# Shaping a nanobody against KhpA

The target is the RNA-binding protein KhpA: MNLIQRDLSTVGFVEGSGMKDLIEIIAKALVDHPEEVNIREVEGEKTTVLELRVAKDDLGKVIGKQGKTARAMRTILNANATKLKKRAVLEIIE

The starting nanobody is: QVQLVESGGGLVQVGGSLRLSCVVSGSDIKRYSIGWYRQAPGKRREMVADIYSSGLKLYAGSVKGRFTISRDNAKKTSYLQMNNVKPEDTGVYYCRLNESGIYWGQGTQVTVSS

In silico complex, binder last:
Amino acid sequence: MNLIQRDLSTVGFVEGSGMKDLIEIIAKALVDHPEEVNIREVEGEKTTVLELRVAKDDLGKVIGKQGKTARAMRTILNANATKLKKRAVLEIIE
Amino acid sequence: QVQLVESGGGLVQVGGSLRLSCVVSGSDIKRYSIGWYRQAPGKRREMVADIYSSGLKLYAGSVKGRFTISRDNAKKTSYLQMNNVKPEDTGVYYCRLNESGIYWGQGTQVTVSS
Repeated sequence: MNLIQRDLSTVGFVEGSGMKDLIEIIAKALVDHPEEVNIREVEGEKTTVLELRVAKDDLGKVIGKQGKTARAMRTILNANATKLKKRAVLEIIE
Repeated sequence: QVQLVESGGGLVQVGGSLRLSCVVSGSDIKRYSIGWYRQAPGKRREMVADIYSSGLKLYAGSVKGRFTISRDNAKKTSYLQMNNVKPEDTGVYYCRLNESGIYWGQGTQVTVSS
């Protein structure tokens, strides 16, 4: 993904909420109502929980057929968390 | 209490430039995304630009190359630089903060005239 990385600002990407930004960007790309996408970050002792809220009519778009989209997002999140030496869990809030 | 206040809107000629500002109070904005959305009469509020805590910027296709979003975390402010404006850029521009919930400003009117 060299082309995507060429467009990224380096400030902030290293700090803080990289996992949150990642899921937020993906969710906004999948839904019809990106203005209703909200990610709440809840820090535990060893694990960060990302709570994703979307418009009710968009839940199916982030979950996907047989949960495939949600599983893909969790796989990407886990890979990103590992790169950042963190643990993270995605909760899609209905 | 989180509040967002947009400013800098007004009348601008086609091809001209305008800079919008969004000042946030009641939040340390560093960890959150800020977006600019716009709404023309009779239309849905549509995304114009987002800037993320990482500094990543994303734009709607209709404004890419003409608009630039930025943020100054120390001043708790986001800017939308609008260049080469077109009649279809007319609308109310809203600032959006994605914090513990979604927060919106009251909007600032931009009117593009010939």

Numbering runs sequentially along each chain, without an antibody scheme. Nothing here is measured in a lab: structures are computed, and each effect is judged from a predicted interface.

The nanobody starts with CDR2 against the target helix bearing Asp21, Glu24, Ile25 and Lys28. CDR3 and the framework meet the target's stretch from His33 to Asn38, while CDR1 reaches its Glu41. Each round edits the template, meaning the best design so far. Edited residues are always the binder's.

## CDR1 and CDR3 at the rim

Problem: Round 1 tries R31Y in CDR1, where Arg31 forms a salt bridge with target Glu41. Does predicted binding stay intact?

Solution: No, it is severely impaired, and the template stays. The variant finds no reliable placement, perhaps because tyrosine lacks the charge that suits this acidic neighbour.

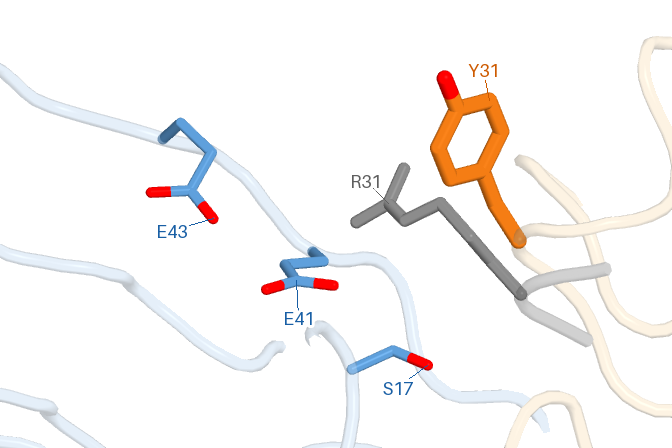
R31Y with target Ser17, Glu41 and Glu43, showing the old side chain gray, the new one orange and target residues blue. These views use one predicted model apiece and draw its polar contacts as dashes; the text follows the consensus of the predictions, so the two can differ.

Problem: Round 2 tries S100D in CDR3, where Ser100 grazes target Asn38. Would the variant outcompete the template?

Solution: Plausibly yes, by prediction, and it becomes the template. Asp100 only brushes target Arg40, but binder Asn98 trades its hydrogen bond to target Glu24 for bonds to Lys20 and the Ile39 backbone. The binder's Glu99 backbone also reaches Lys20. Loop rearrangement may explain the gain.

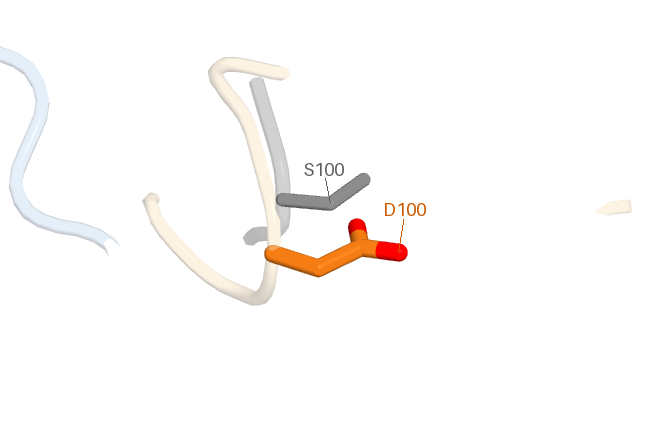
S100D, with no target residue close enough to draw.

Problem: Round 3 tries G101S in CDR3, where Gly101 skims target Asn38. Is predicted binding tighter, looser or the same?

Solution: Looser, so the template holds. Ser101 makes the same faint contact, while neighbouring residues lose some of their new hydrogen bonds and regain earlier ones. The loop may need glycine's flexibility.

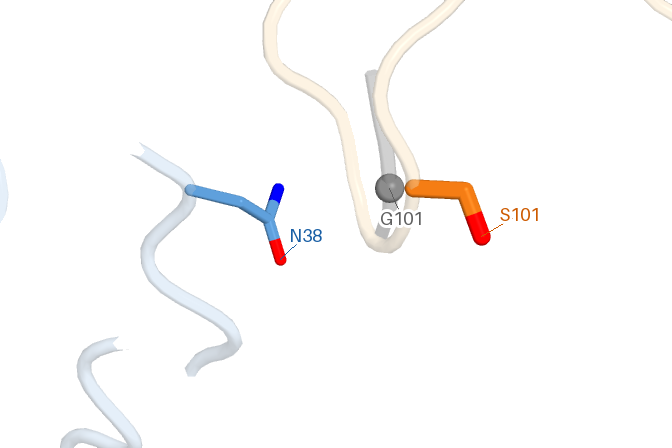
G101S with target Asn38.

## CDR2 and CDR3 around the helix

Problem: Round 4 tries Y52L+R96K+E99Q+D100L. In CDR2, Tyr52 rests on target Asp21, Glu24 and Ile25. In CDR3, Arg96 pairs with target Glu24 and bonds to the Glu35 and Val37 backbone, Glu99 bonds to Lys20, and Asp100 brushes Arg40. Does the set favour or disfavour binding?

Solution: It disfavours predicted binding and is dropped. Leu52 keeps the same partners, Lys96 loses the salt bridge but reaches target Pro34, Gln99 switches to Asn38, and Leu100 leans on Arg40. No single edit can be blamed.

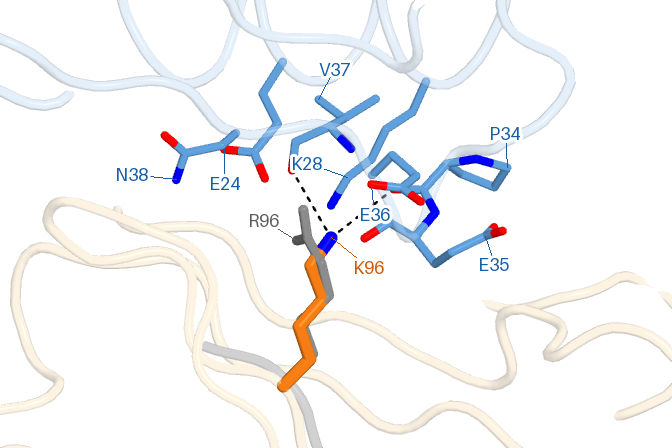
R96K with target Glu24, Lys28 and Pro34 through Asn38.

Problem: Round 5 tries Y52K, replacing the ring lying over target Asp21, Glu24 and Ile25. Does modelled binding survive?

Solution: No, it suffers badly, and the edit is discarded. No dependable complex emerges. Despite the nearby acids, this spot probably needs a broad, largely nonpolar surface.

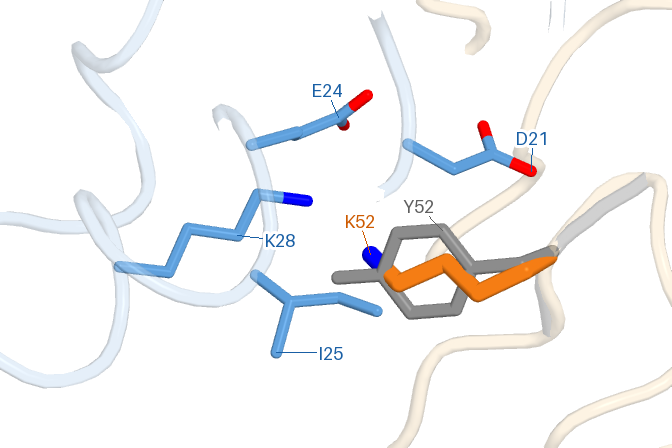
Y52K laid onto the template's pose, with target Asp21, Glu24, Ile25 and Lys28.

Problem: Round 6 tries S54E in CDR2, where Ser54 sits against target Phe13. Would this variant beat the template?

Solution: No, it is predicted to lose heavily and is set aside. Its placement is uncertain. Glutamate may be too long here, and repelled by target Asp21.

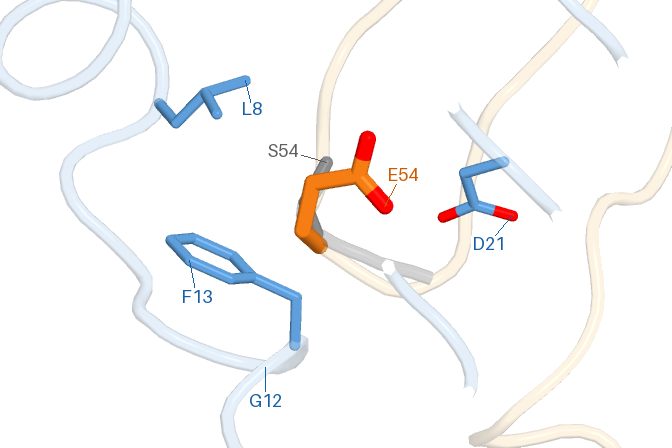
S54E laid onto the template's pose, with target Leu8, Gly12, Phe13 and Asp21.

Problem: Round 7 tries Y52F+L58M+R96K+E99A. Tyr52 covers the target helix, CDR2's Leu58 touches its Ile25, Arg96 links its Glu24 with the Glu35 and Val37 backbone, and Glu99 bonds to its Lys20. Is the computed verdict tighter, looser or the same?

Solution: Tighter, and all these edits enter the template. Phe52 keeps its partners, and Met58 extends to target Lys28 and Ala29. Lys96 gives up the salt bridge and adds the Pro34 backbone, while Ala99 bonds to Asn38 through its own backbone. Wider helix coverage may help, but the credit cannot be divided, and R96K also features in round 4's losing set.

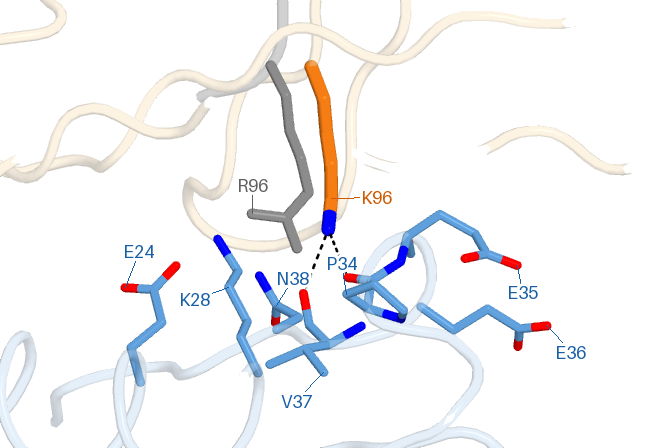
R96K with target Glu24, Lys28 and Pro34 through Asn38.

Problem: Round 8 tries D50P+S54Q+D100S+G101F. CDR2's Asp50 forms a salt bridge with target Lys28, Ser54 now hydrogen-bonds to Asp21, and Asp100 and Gly101 graze Arg40 and Asn38. How does the set bear on binding?

Solution: It strongly disfavours predicted binding and is rejected. With no trustworthy arrangement to inspect, the lost salt bridge, added bulk and altered loop flexibility all remain suspects.

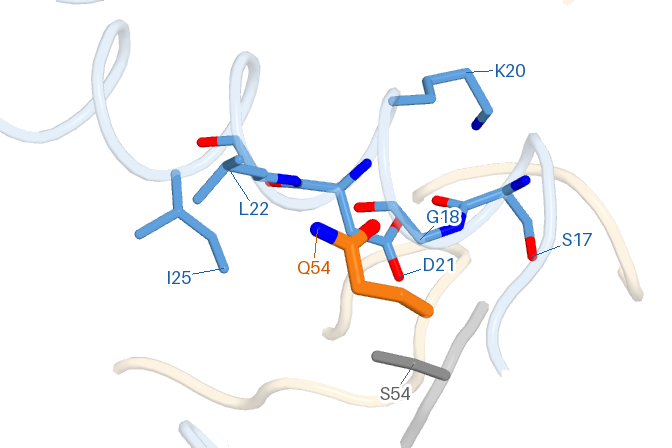
S54Q laid onto the template's pose, with target Ser17, Gly18, Lys20, Asp21, Leu22 and Ile25.

## The loops flanking CDR2

Problem: Round 9 tries I102L in CDR3, where Ile102 lies against target Glu36 and Asn38. Is predicted binding preserved?

Solution: No, it is impaired, so isoleucine stays. Leu102 keeps those partners, but binder Lys96 loses its bond to the target's Val37 backbone. Isoleucine's branching may hold the loop in better register.

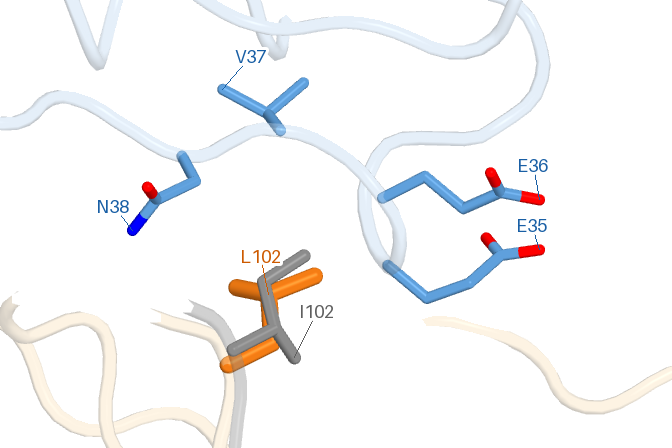
I102L with target Glu35 through Asn38.

Problem: Round 10 tries R31Y on the current template, where Arg31 bonds through its backbone to target Lys20. Would the variant win out?

Solution: No, it would plausibly lose, by prediction, and Arg31 remains. Tyr31 keeps the backbone bond, so the contacts offer no explanation. Longer-range attraction to target Glu41 might still matter.

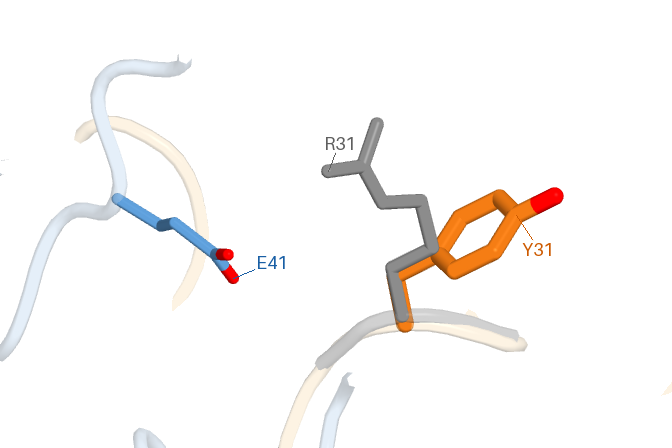
R31Y with target Glu41.

Problem: Round 11 tries S33N in CDR1, where Ser33 hydrogen-bonds to target Glu24. Is modelled binding tighter, looser or unchanged?

Solution: Much looser, and the template stands. Asn33 bonds to both Glu24 and Asp21, but binder Ser53 and Ser54 lose bonds to Asp21, and Asp50 loses packing against target Lys28. The larger side chain seems to displace CDR2.

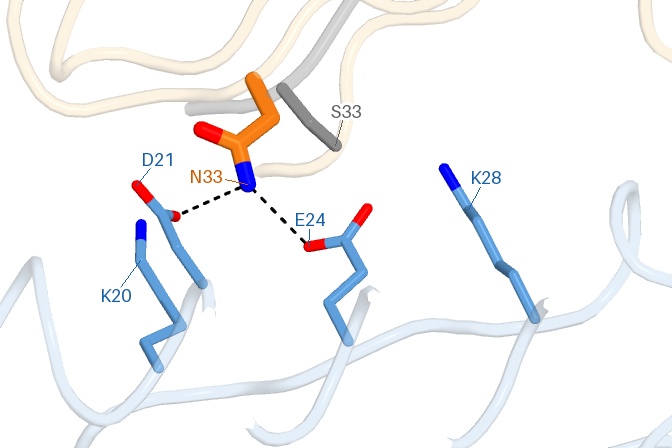
S33N with target Lys20, Asp21, Glu24 and Lys28.

## CDR2 and its neighbours

Problem: Round 12 tries Y32R+F52L+S54R+K96Q. CDR1's Tyr32 skims target Lys20, Phe52 covers the helix, Ser54 bonds to Asp21, and Lys96 bonds to the backbone of Pro34, Glu35 and Val37. Does the set help or hinder binding?

Solution: It hinders predicted binding and is not kept. Arg32 has no stable partner, and Leu52 retains the helix contacts. Arg54 leaves Asp21 for a salt bridge with target Glu15, while Gln96 holds only the Glu35 backbone. The lost hydrogen bonds may outweigh the new bridge, though no edit is isolated.

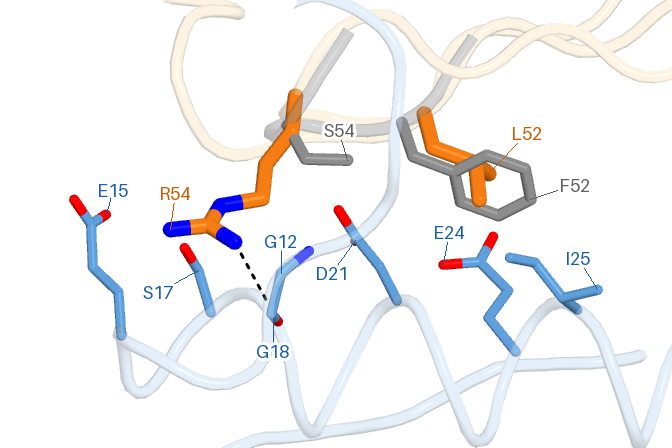
S54R and F52L with target Gly12, Glu15, Ser17, Gly18, Asp21, Glu24 and Ile25.

Problem: Round 13 tries S54N, where Ser54 holds target Asp21 by both backbone and side chain. Does computed binding hold up?

Solution: No, it weakens, and serine stays. Asn54 keeps only the backbone bond, suggesting that a short hydroxyl side chain fits this carboxylate better.

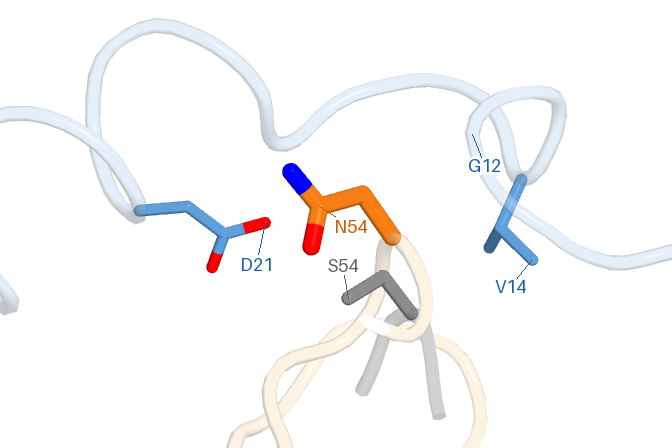
S54N with target Gly12, Val14 and Asp21.

Problem: Round 14 tries K57S in CDR2, where Lys57 just reaches target Arg6. Would the variant outdo the template?

Solution: Plausibly not, as the predictions look evenly matched, and the template is unchanged. Ser57 makes no lasting contact, so this position probably contributes little.

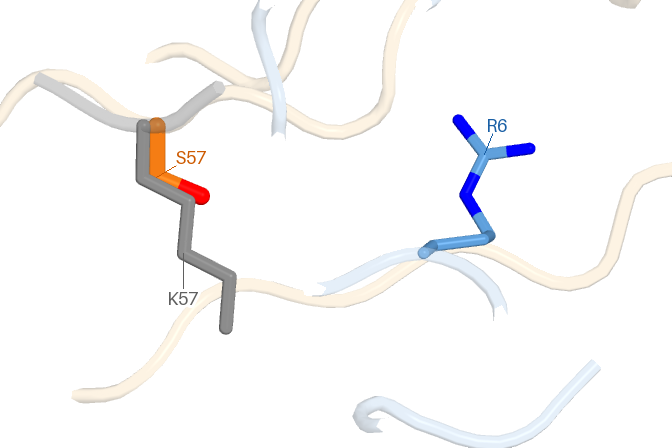
K57S with target Arg6.

Problem: Round 15 tries F52H, changing the ring on target Asp21, Glu24 and Ile25. Is expected binding tighter, looser or the same?

Solution: Far looser, and Phe52 stays. The variant has no convincing position on the target. A ring alone seems insufficient, histidine perhaps being too small and polar.

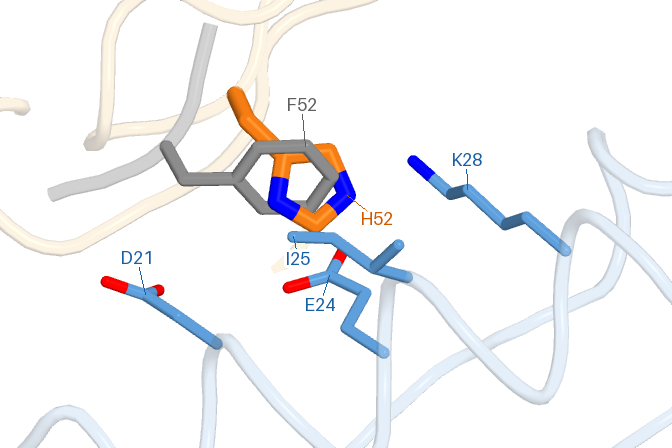
F52H with target Asp21, Glu24, Ile25 and Lys28.

Problem: Round 16 tries S33H+F52K+S54L+L56M. Ser33 and Ser54 bond to target Glu24 and Asp21, while Phe52 and CDR2's Leu56 both touch Ile25. Does this favour or disfavour binding?

Solution: It sharply disfavours predicted binding and is discarded. No reliable complex forms in the model. The result fits earlier losses at positions 33, 52 and 54, and says little about Met56.

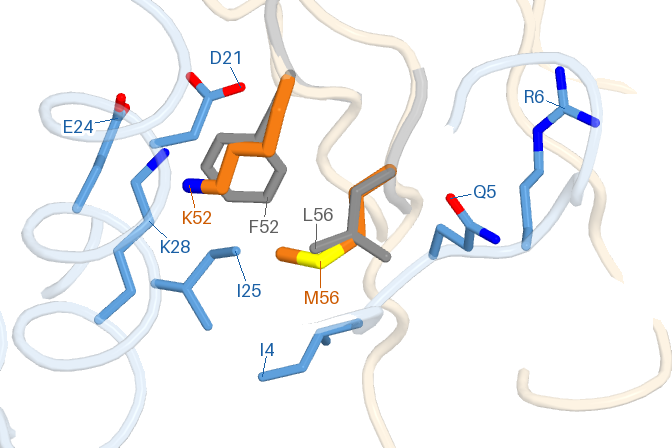
F52K and L56M laid onto the template's pose, with target Ile4, Gln5, Arg6, Asp21, Glu24, Ile25 and Lys28.

## CDR3 beside the strand

Problem: Round 17 tries N98G, where Asn98 hydrogen-bonds to target Glu24 and Asn38. Does predicted binding stay intact?

Solution: Yes, and it improves, giving a new template. Gly98 only grazes target Asn38 and Ile39, so the contacts do not explain the gain. Glycine may relieve strain in the loop.

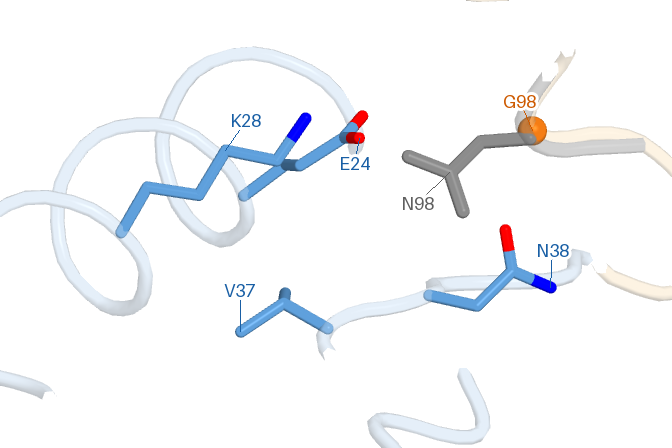
N98G with target Glu24, Lys28, Val37 and Asn38.

Problem: Round 18 tries G101R, where Gly101 lightly touches target Asn38. Would the variant outcompete the template?

Solution: No, it is predicted to lose, and glycine stays. Arg101 adds no firm contact, although framework Arg44 gains a bond to the target's Asp32 backbone. As with serine, reduced flexibility may be the cost.

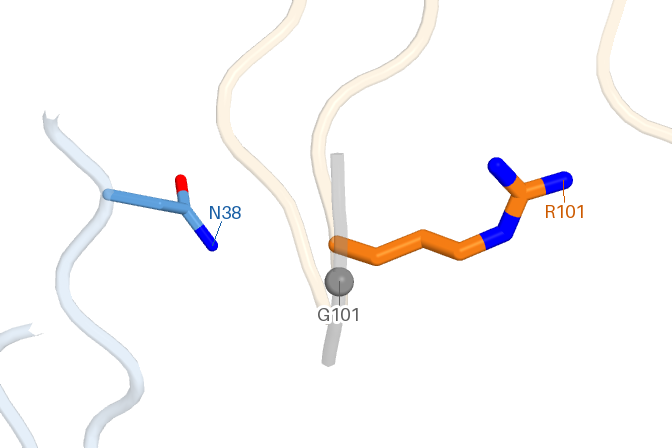
G101R with target Asn38.

## The whole interface

The best design comes from round 17 and carries Y52F+L58M+R96K+N98G+E99A+S100D. Its predicted binding is far better than the start's, with moderate confidence in the interface.

Its sequence is: QVQLVESGGGLVQVGGSLRLSCVVSGSDIKRYSIGWYRQAPGKRREMVADIFSSGLKMYAGSVKGRFTISRDNAKKTSYLQMNNVKPEDTGVYYCKLGADGIYWGQGTQVTVSS

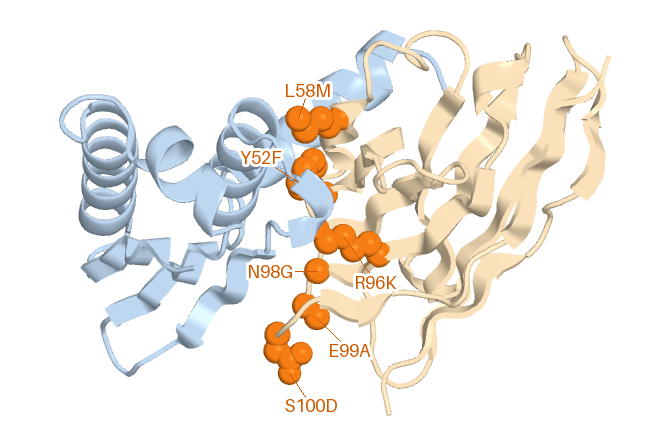
The final complex, with the target pale blue, the binder pale orange and side chains that differ from the start as orange spheres.

Against KhpA's helix, the predictions favour a large, mostly nonpolar ring at binder position 52, with small serines at 33 and 54 bonding to target Glu24 and Asp21. Binder Asp50 pairs with target Lys28, and Leu56 and Met58 extend the nonpolar cover, though none of these three is tested alone.

Along the target's Pro34 to Asn38, the favoured design uses Lys96 for backbone hydrogen bonds and Ile102 for packing, supported by framework Tyr37 and Trp104. The predictions also favour binder Arg31, Asp100 and glycines at 98 and 101, while position 57 appears tolerant. They argue against lysine or histidine at 52, larger residues at 33 and 54, tyrosine at 31, leucine at 102 and a side chain at 101.